# Substitutions in a minibinder against ribosomal protein bS18

The target is small ribosomal subunit protein bS18.

Target sequence: MSTPKKDKNNKEVDKTDVKTPVKVRRAKKKICAFCVDKVERIDYKDVAKLKKYISERGKILPRRISGNCAKHQRQLTVAIKRARHIALLPYTAD

Starting binder sequence: PPYTIEEIDEDIYGNPYITYFFENDLEGIKDFILNYAPEAQELVDAIEEVYFELKAEGDPDSYDIIDYEPGKVKMEVIVEGDLNFYLSIWQ

Computed backbone of the complex, before any changes:
Amino acid sequence: MSTPKKDKNNKEVDKTDVKTPVKVRRAKKKICAFCVDKVERIDYKDVAKLKKYISERGKILPRRISGNCAKHQRQLTVAIKRARHIALLPYTAD
Amino acid sequence: PPYTIEEIDEDIYGNPYITYFFENDLEGIKDFILNYAPEAQELVDAIEEVYFELKAEGDPDSYDIIDYEPGKVKMEVIVEGDLNFYLSIWQ
Repeated sequence: MSTPKKDKNNKEVDKTDVKTPVKVRRAKKKICAFCVDKVERIDYKDVAKLKKYISERGKILPRRISGNCAKHQRQLTVAIKRARHIALLPYTAD
Repeated sequence: PPYTIEEIDEDIYGNPYITYFFENDLEGIKDFILNYAPEAQELVDAIEEVYFELKAEGDPDSYDIIDYEPGKVKMEVIVEGDLNFYLSIWQ
């Protein structure tokens, strides 16, 4: 008779890793990278850089999270919307 | 109303969303979410847990992003270390 394998502790009380509808991530606010790089005007054609300021769900990150100064945040918003308008950034996922 | 509308826009996939801002008003965002989506108790519980964790840490530069995607409702909440909230609801 083989010995039973101990496959489960008495941990029924705290089923912690059950798939939930909620995902939580921690991050830190940043300083304005455009100011650090002395960027005068944000280039709407630089898609790789613009994508850094778009969340996984495709929204433009708010200024408090991006760390951008008010001037650069406004330029970033315009640049992203322009890039989407001329199809450098997709606006629908097929 | 306990909020201001921060943004009405489309994501890069063309899906419309609205972002609401709640200034240090935990009960306000909880009530808003449950009125909008009564089934979203797990989101409300997560927001409250994160709020008290961030409050205890006291680091204004930390923030948590909470994604909620079950069923027909898609929401994202940002809880800041200075205890303000951004709630984005996809339409």

All structures and outcomes here are computed, and none has been tested by experiment.

## S62M/D64N/P70A

With S62M/D64N/P70A in the binder's third strand, the modelled interface improves. M62 trades serine's hydrogen bond to target K28 for contact along target R26, A27 and K28. N64 gives up a salt bridge to target R26 but hydrogen-bonds to the backbone of target R25, while A70 largely withdraws from target P21. The new packing and backbone bond may outweigh the losses, although no single substitution can be credited. This candidate becomes the parent sequence.

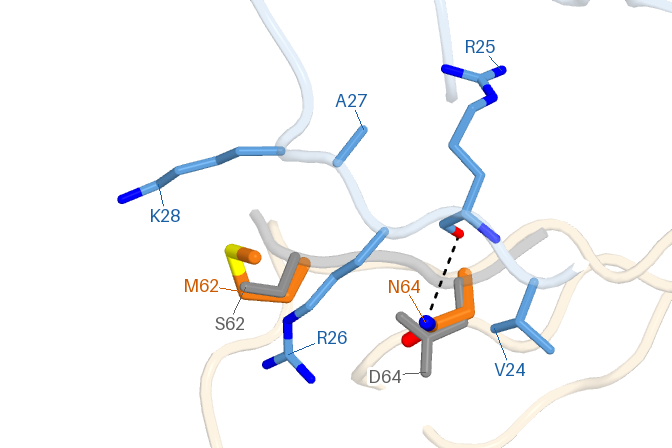
D64N and S62M beside target V24 to K28, with old side chains gray, new ones orange and target residues blue. The close-ups each come from a single predicted structure, whose polar contacts are dashed; the text goes by what most predictions agree on, which may be fewer bonds.

## D61Y/N64Y/K74R

D61Y/N64Y/K74R is predicted to be harmful. Y61 in a loop and R74 in the fourth strand keep their predecessors' contacts. Y64 lies against target V24 and hydrogen-bonds to target R26, but lacks asparagine's bond to the neighboring R25 backbone. That loss may contribute, as may the disappearance of the salt bridge between binder D59 and target K28.

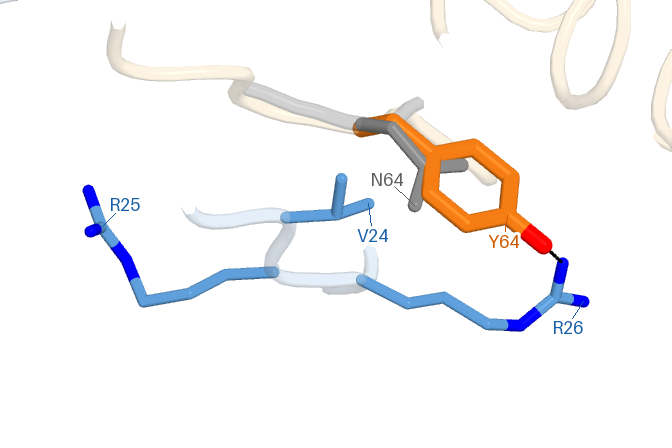
N64Y with target V24, R25 and R26.

## Y63V/N64Y/M75N

The modelled interaction gets weaker with Y63V/N64Y/M75N. Binder Y63 spans target A27, K28, K29 and I65, whereas the smaller valine keeps only the I65 contact and the backbone bond to A27. Y64 again lacks the bond to target R25, and position 75 is peripheral before and after. Lost aromatic coverage is a plausible cause, but it cannot be separated from the other changes.

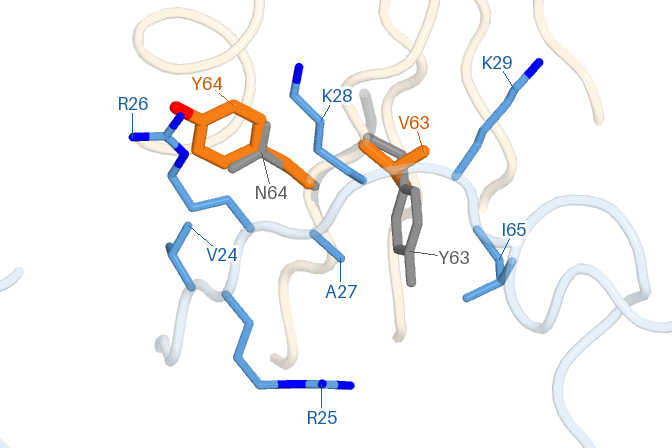
Y63V and N64Y with target V24 to K29 and I65.

## Y13N/D67E

With Y13N/D67E, the modelled interface deteriorates. In the parent sequence, loop residue Y13 rests against target Y91 and T92, and D67 pairs through its backbone with target K23. The candidate cannot be placed reliably on the target, so its contacts and the cause remain uncertain.

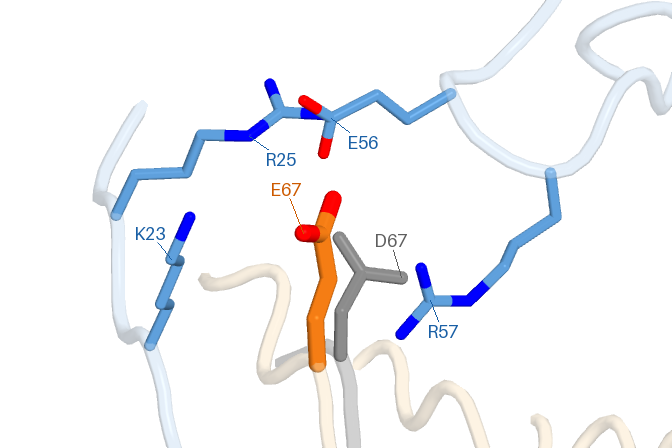
D67E with target K23, R25, E56 and R57.

## E80D

E80D, in the fourth strand, leaves the modelled interface essentially unchanged. The shorter aspartate loses salt bridges to target K29 and R64 and only grazes target I65, while binder D9 regains a salt bridge to target K81. Either the lost pairs matter little or the gain offsets them. The parent sequence is retained.

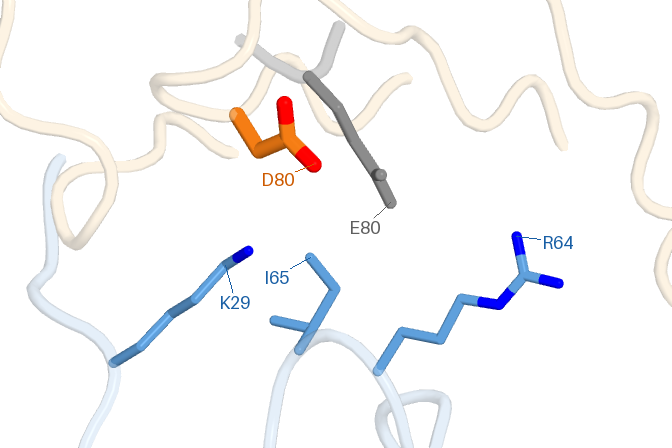
E80D with target K29, R64 and I65.

## E69D/E80D

E69D/E80D is predicted to be helpful, and both substitutions enter the parent sequence. D80 behaves as before. D69, in the third strand, preserves glutamate's backbone bond to target P21 and salt bridge to target R57, and binder Y13 gains contact with target A93. Since E80D alone is neutral, the benefit appears to depend on E69D, though the unchanged contacts at that position do not explain it.

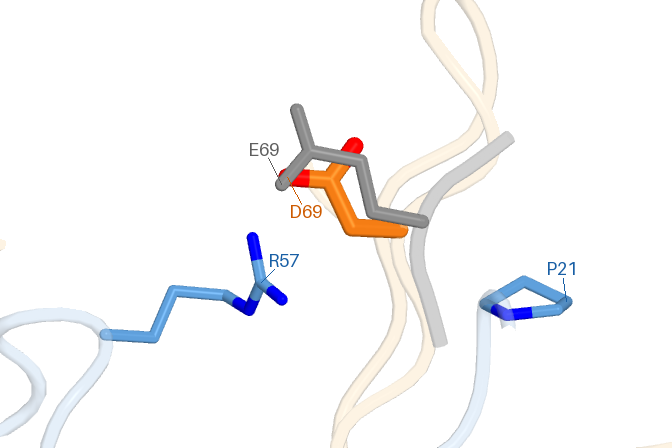
E69D with target P21 and R57.

## K74H

K74H is predicted to be harmless and is not carried forward. Histidine sits against target R57 just as lysine does, which suggests that this contact does not depend on a long, positively charged side chain.

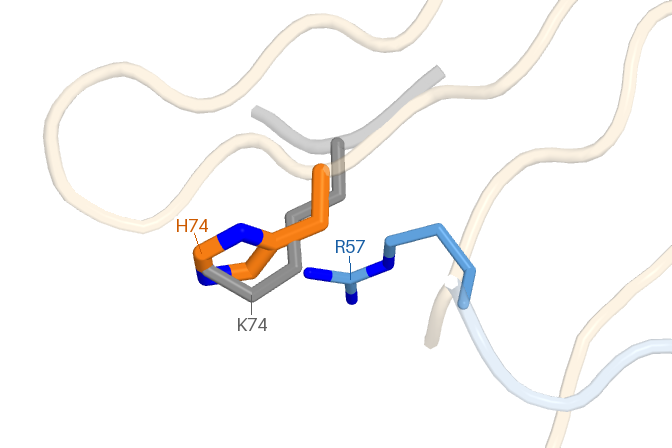
K74H with target R57.

## I12Y/M62D/E76D

The modelled interface deteriorates sharply with I12Y/M62D/E76D. Loop residue Y12 keeps its contacts with target I54 and G58, but leans on target R84 instead of forming a backbone hydrogen bond to it. D62 gains a salt bridge to target K28 and loses contact with target R26. In the fourth strand, D76 still pairs with target K59 but no longer reaches target S55. Binder N64 also loses its bond to the R25 backbone, so the damage may be spread over several sites.

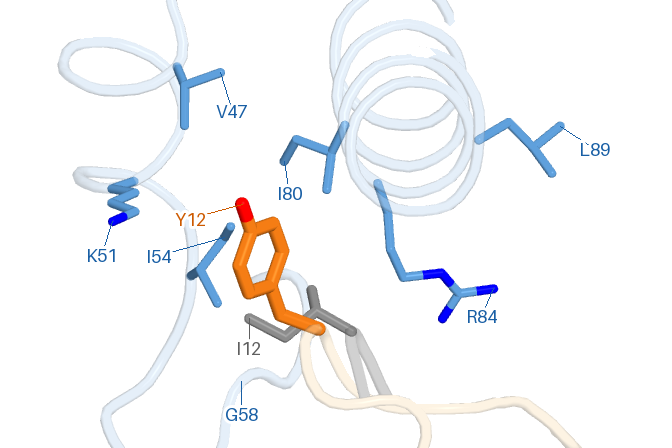
I12Y with nearby target residues, including I54, G58 and R84.

## I65F

I65F makes the modelled interaction weaker. Phenylalanine preserves the third strand's backbone bond to target R25 and adds contacts with target R25, L61 and I65. However, binder I78 loses target P62, and binder D9 loses its salt bridge to target K81. The ring may be too bulky to fit without displacing other parts of the interface.

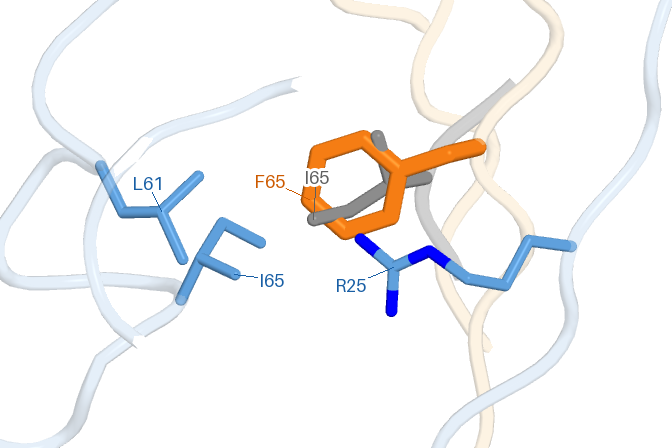
Binder I65F with target R25, L61 and I65.

## N64Y

On its own, N64Y is predicted to be harmful. Tyrosine gains contact with target V24 and a hydrogen bond to target R26, but the bond to the target R25 backbone is lost, as is the salt bridge from binder D9 to target K81. A small amide that can reach the backbone seems to suit this site better than a large ring. The same effect may contribute in the earlier candidates containing Y64.

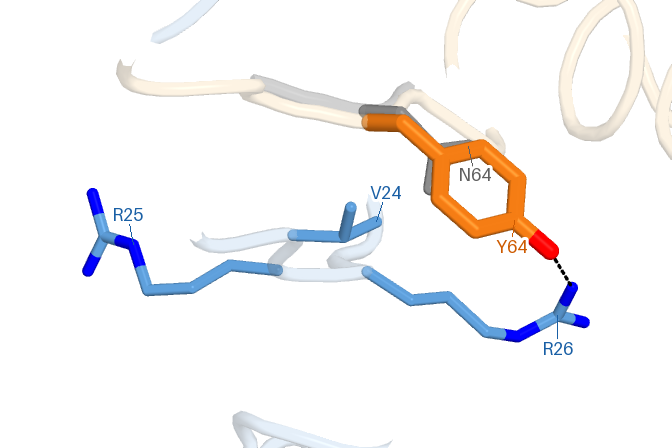
N64Y with target V24, R25 and R26.

## Y13D

The modelled interface deteriorates with Y13D. Tyrosine lies against T92 and A93 in the target's tail, whereas aspartate contacts Y91 and T92 and hydrogen-bonds to the T92 backbone. That bond may not repay the loss of aromatic surface and the cost of partly shielding a charge from water.

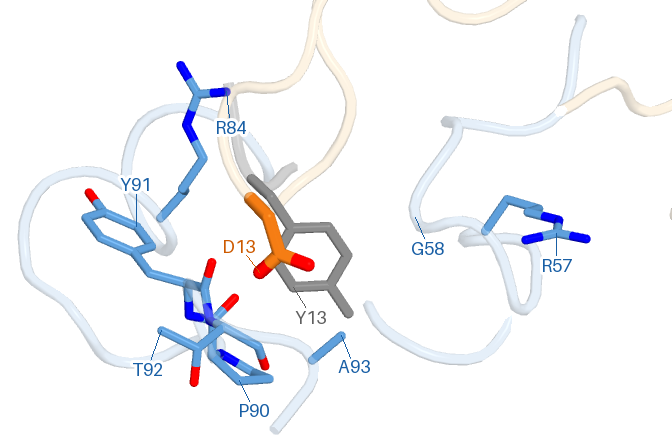
Y13D with nearby target residues, including P90 to A93.

## Y13L/D61N/Y63L

Y13L/D61N/Y63L makes the modelled interaction much weaker. L13 leaves the target's tail and only brushes target K59. N61 and L63 keep their backbone bonds, but N61 no longer rests against target K28 and K29, and L63 covers only K29 of tyrosine's former patch. Binder D59 and N64 also lose their bonds to target K28 and R25, respectively. Thinner packing in separate regions probably adds up.

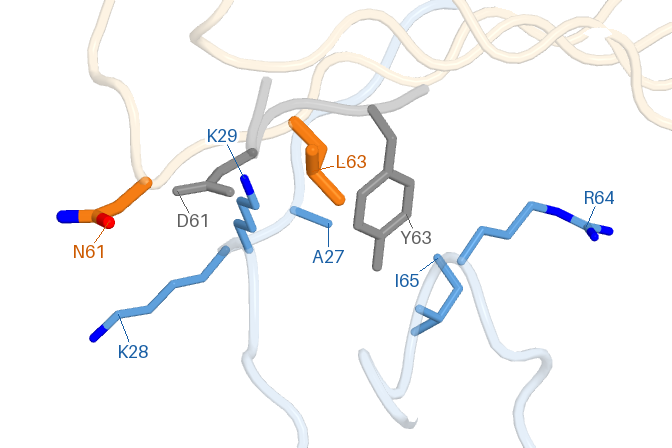
Y63L and D61N with target A27, K28, K29, R64 and I65.

## M62W/D69V

M62W/D69V is predicted to be harmful. W62 contacts target R26 but not K28, which also loses its salt bridge with binder D59. V69 retains the backbone bond to target P21 but has no charge to pair with target R57. This candidate does not distinguish the two effects.

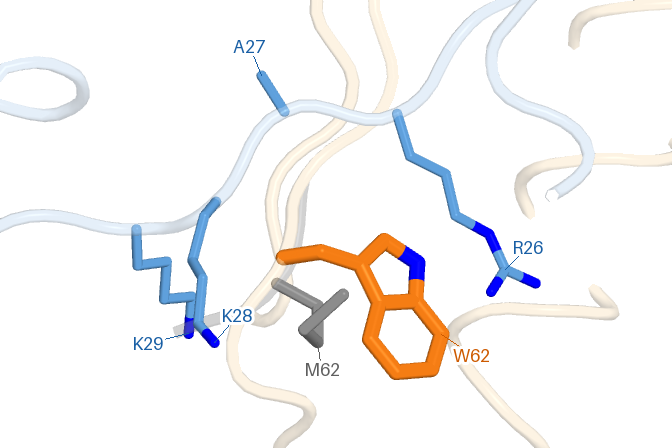
M62W with target R26 to K29.

## D69S

With D69S, the modelled interaction stays about the same, and the parent sequence keeps D69. Serine maintains the backbone bond to target P21 without the salt bridge to target R57. That salt bridge therefore appears dispensable, and its loss alone is unlikely to explain the M62W/D69V result.

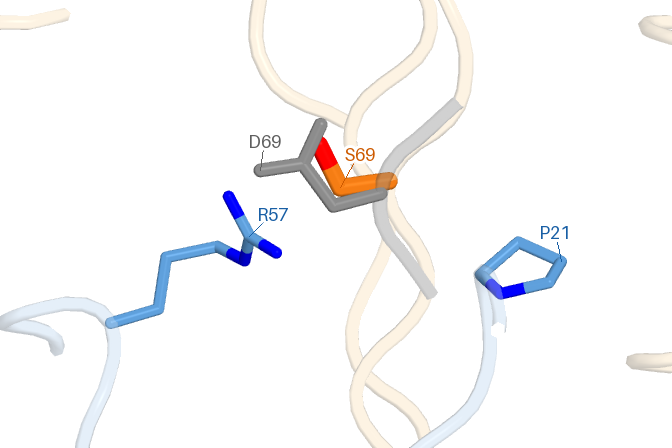
D69S with target P21 and R57.

## E6R/M62Y

Under E6R/M62Y, the modelled interaction gets weaker. In the first strand, E6 has no persistent target contact, while R6 brings positive charge near target R64. Y62 retains methionine's contacts with target R26 and K28, but the salt bridge from binder D59 to K28 disappears, as it does with W62. Charge repulsion, the rigid ring or both could be responsible.

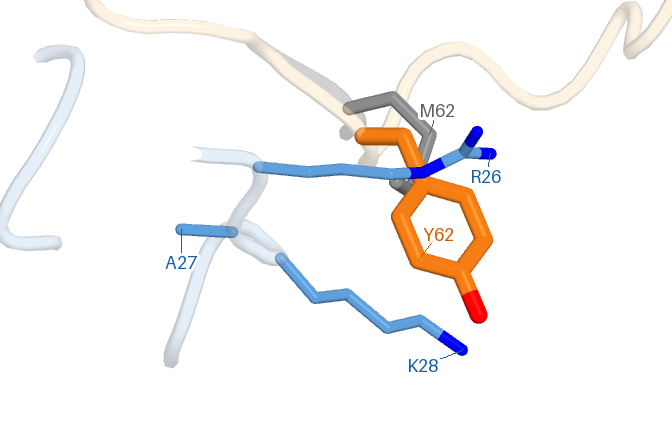
M62Y with target R26, A27 and K28.

## E7R

With E7R, the modelled interface improves greatly, and the candidate becomes the parent sequence. E7, in the first strand, makes no lasting target contact, and R7 sits near target K81, a pairing that should be repulsive. Elsewhere, binder I12 gains contact with target P90 and binder S88 with target K59, while I12, Y13 and Y86 lose contacts with target R84, A93 and R64, respectively. The binder may settle slightly differently, but these contacts do not explain so large a gain.

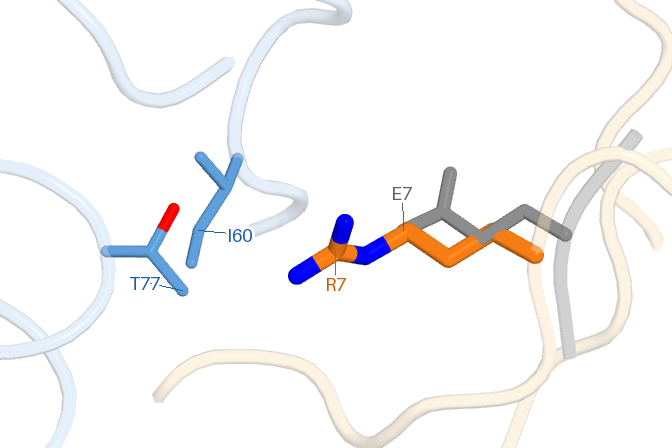
E7R with target I60 and T77.

## N64F/I65R

N64F/I65R is predicted to be very harmful. F64 lies against target V24 and R26 but, like tyrosine, lacks the bond to the target R25 backbone. R65 keeps its own backbone pairing and reaches target L61, yet places a positive charge beside target R25. Binder E10 loses its salt bridge to target R84, and binder I78 loses target P62, as it does with F65. Repulsion and crowding may compound the missing hydrogen bond.

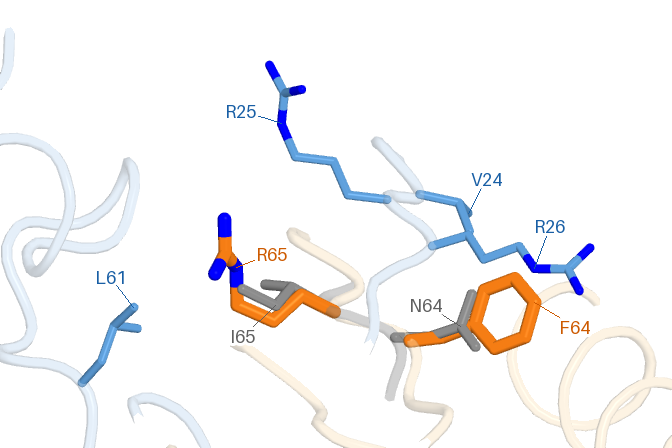
I65R and N64F with target V24, R25, R26 and L61.

## Final sequence and target preferences

The best design carries E7R/S62M/D64N/E69D/P70A/E80D. Its interface is predicted with confidence and is much improved over the starting one.

Final binder sequence: PPYTIERIDEDIYGNPYITYFFENDLEGIKDFILNYAPEAQELVDAIEEVYFELKAEGDPDMYNIIDYDAGKVKMEVIVDGDLNFYLSIWQ

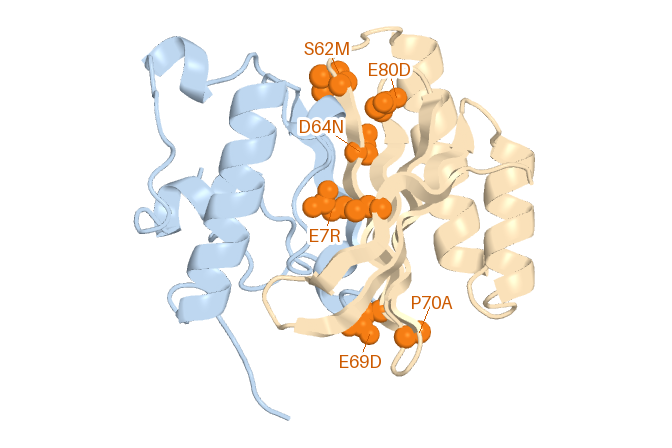
The final complex, with the target pale blue, the binder pale orange and side chains that differ from the start shown as orange spheres.

The predictions favor a binder that pairs backbone to backbone with target P21 to K29, through positions 61, 63, 65, 67 and 69. Along this stretch they favor a broad aromatic at 63, a small amide at 64 that reaches the target R25 backbone, and a compact hydrophobic residue at 65. Methionine appears to suit position 62, although its alternatives occur only alongside other substitutions.

Away from this strand, binder I12 covers target I54, G58 and P90, with tyrosine preferred over aspartate at 13. Binder I78 and Y86 cover target P62 and I65, and W90 lies against target R57 and K59. Acidic binder residues at 9, 10, 57, 59, 76 and 82 meet the target's lysines and arginines. Charge matching is not a sufficient guide, however: the salt bridges at 69 and 80 are dispensable, and arginine is strongly favored over glutamate at 7.

The predictions argue against rings at 64 and 65 and, less directly, against smaller side chains at 63 or added positive charge beside target R25. Extra local contacts are not favored when they come at the expense of the backbone bonding and packing around them.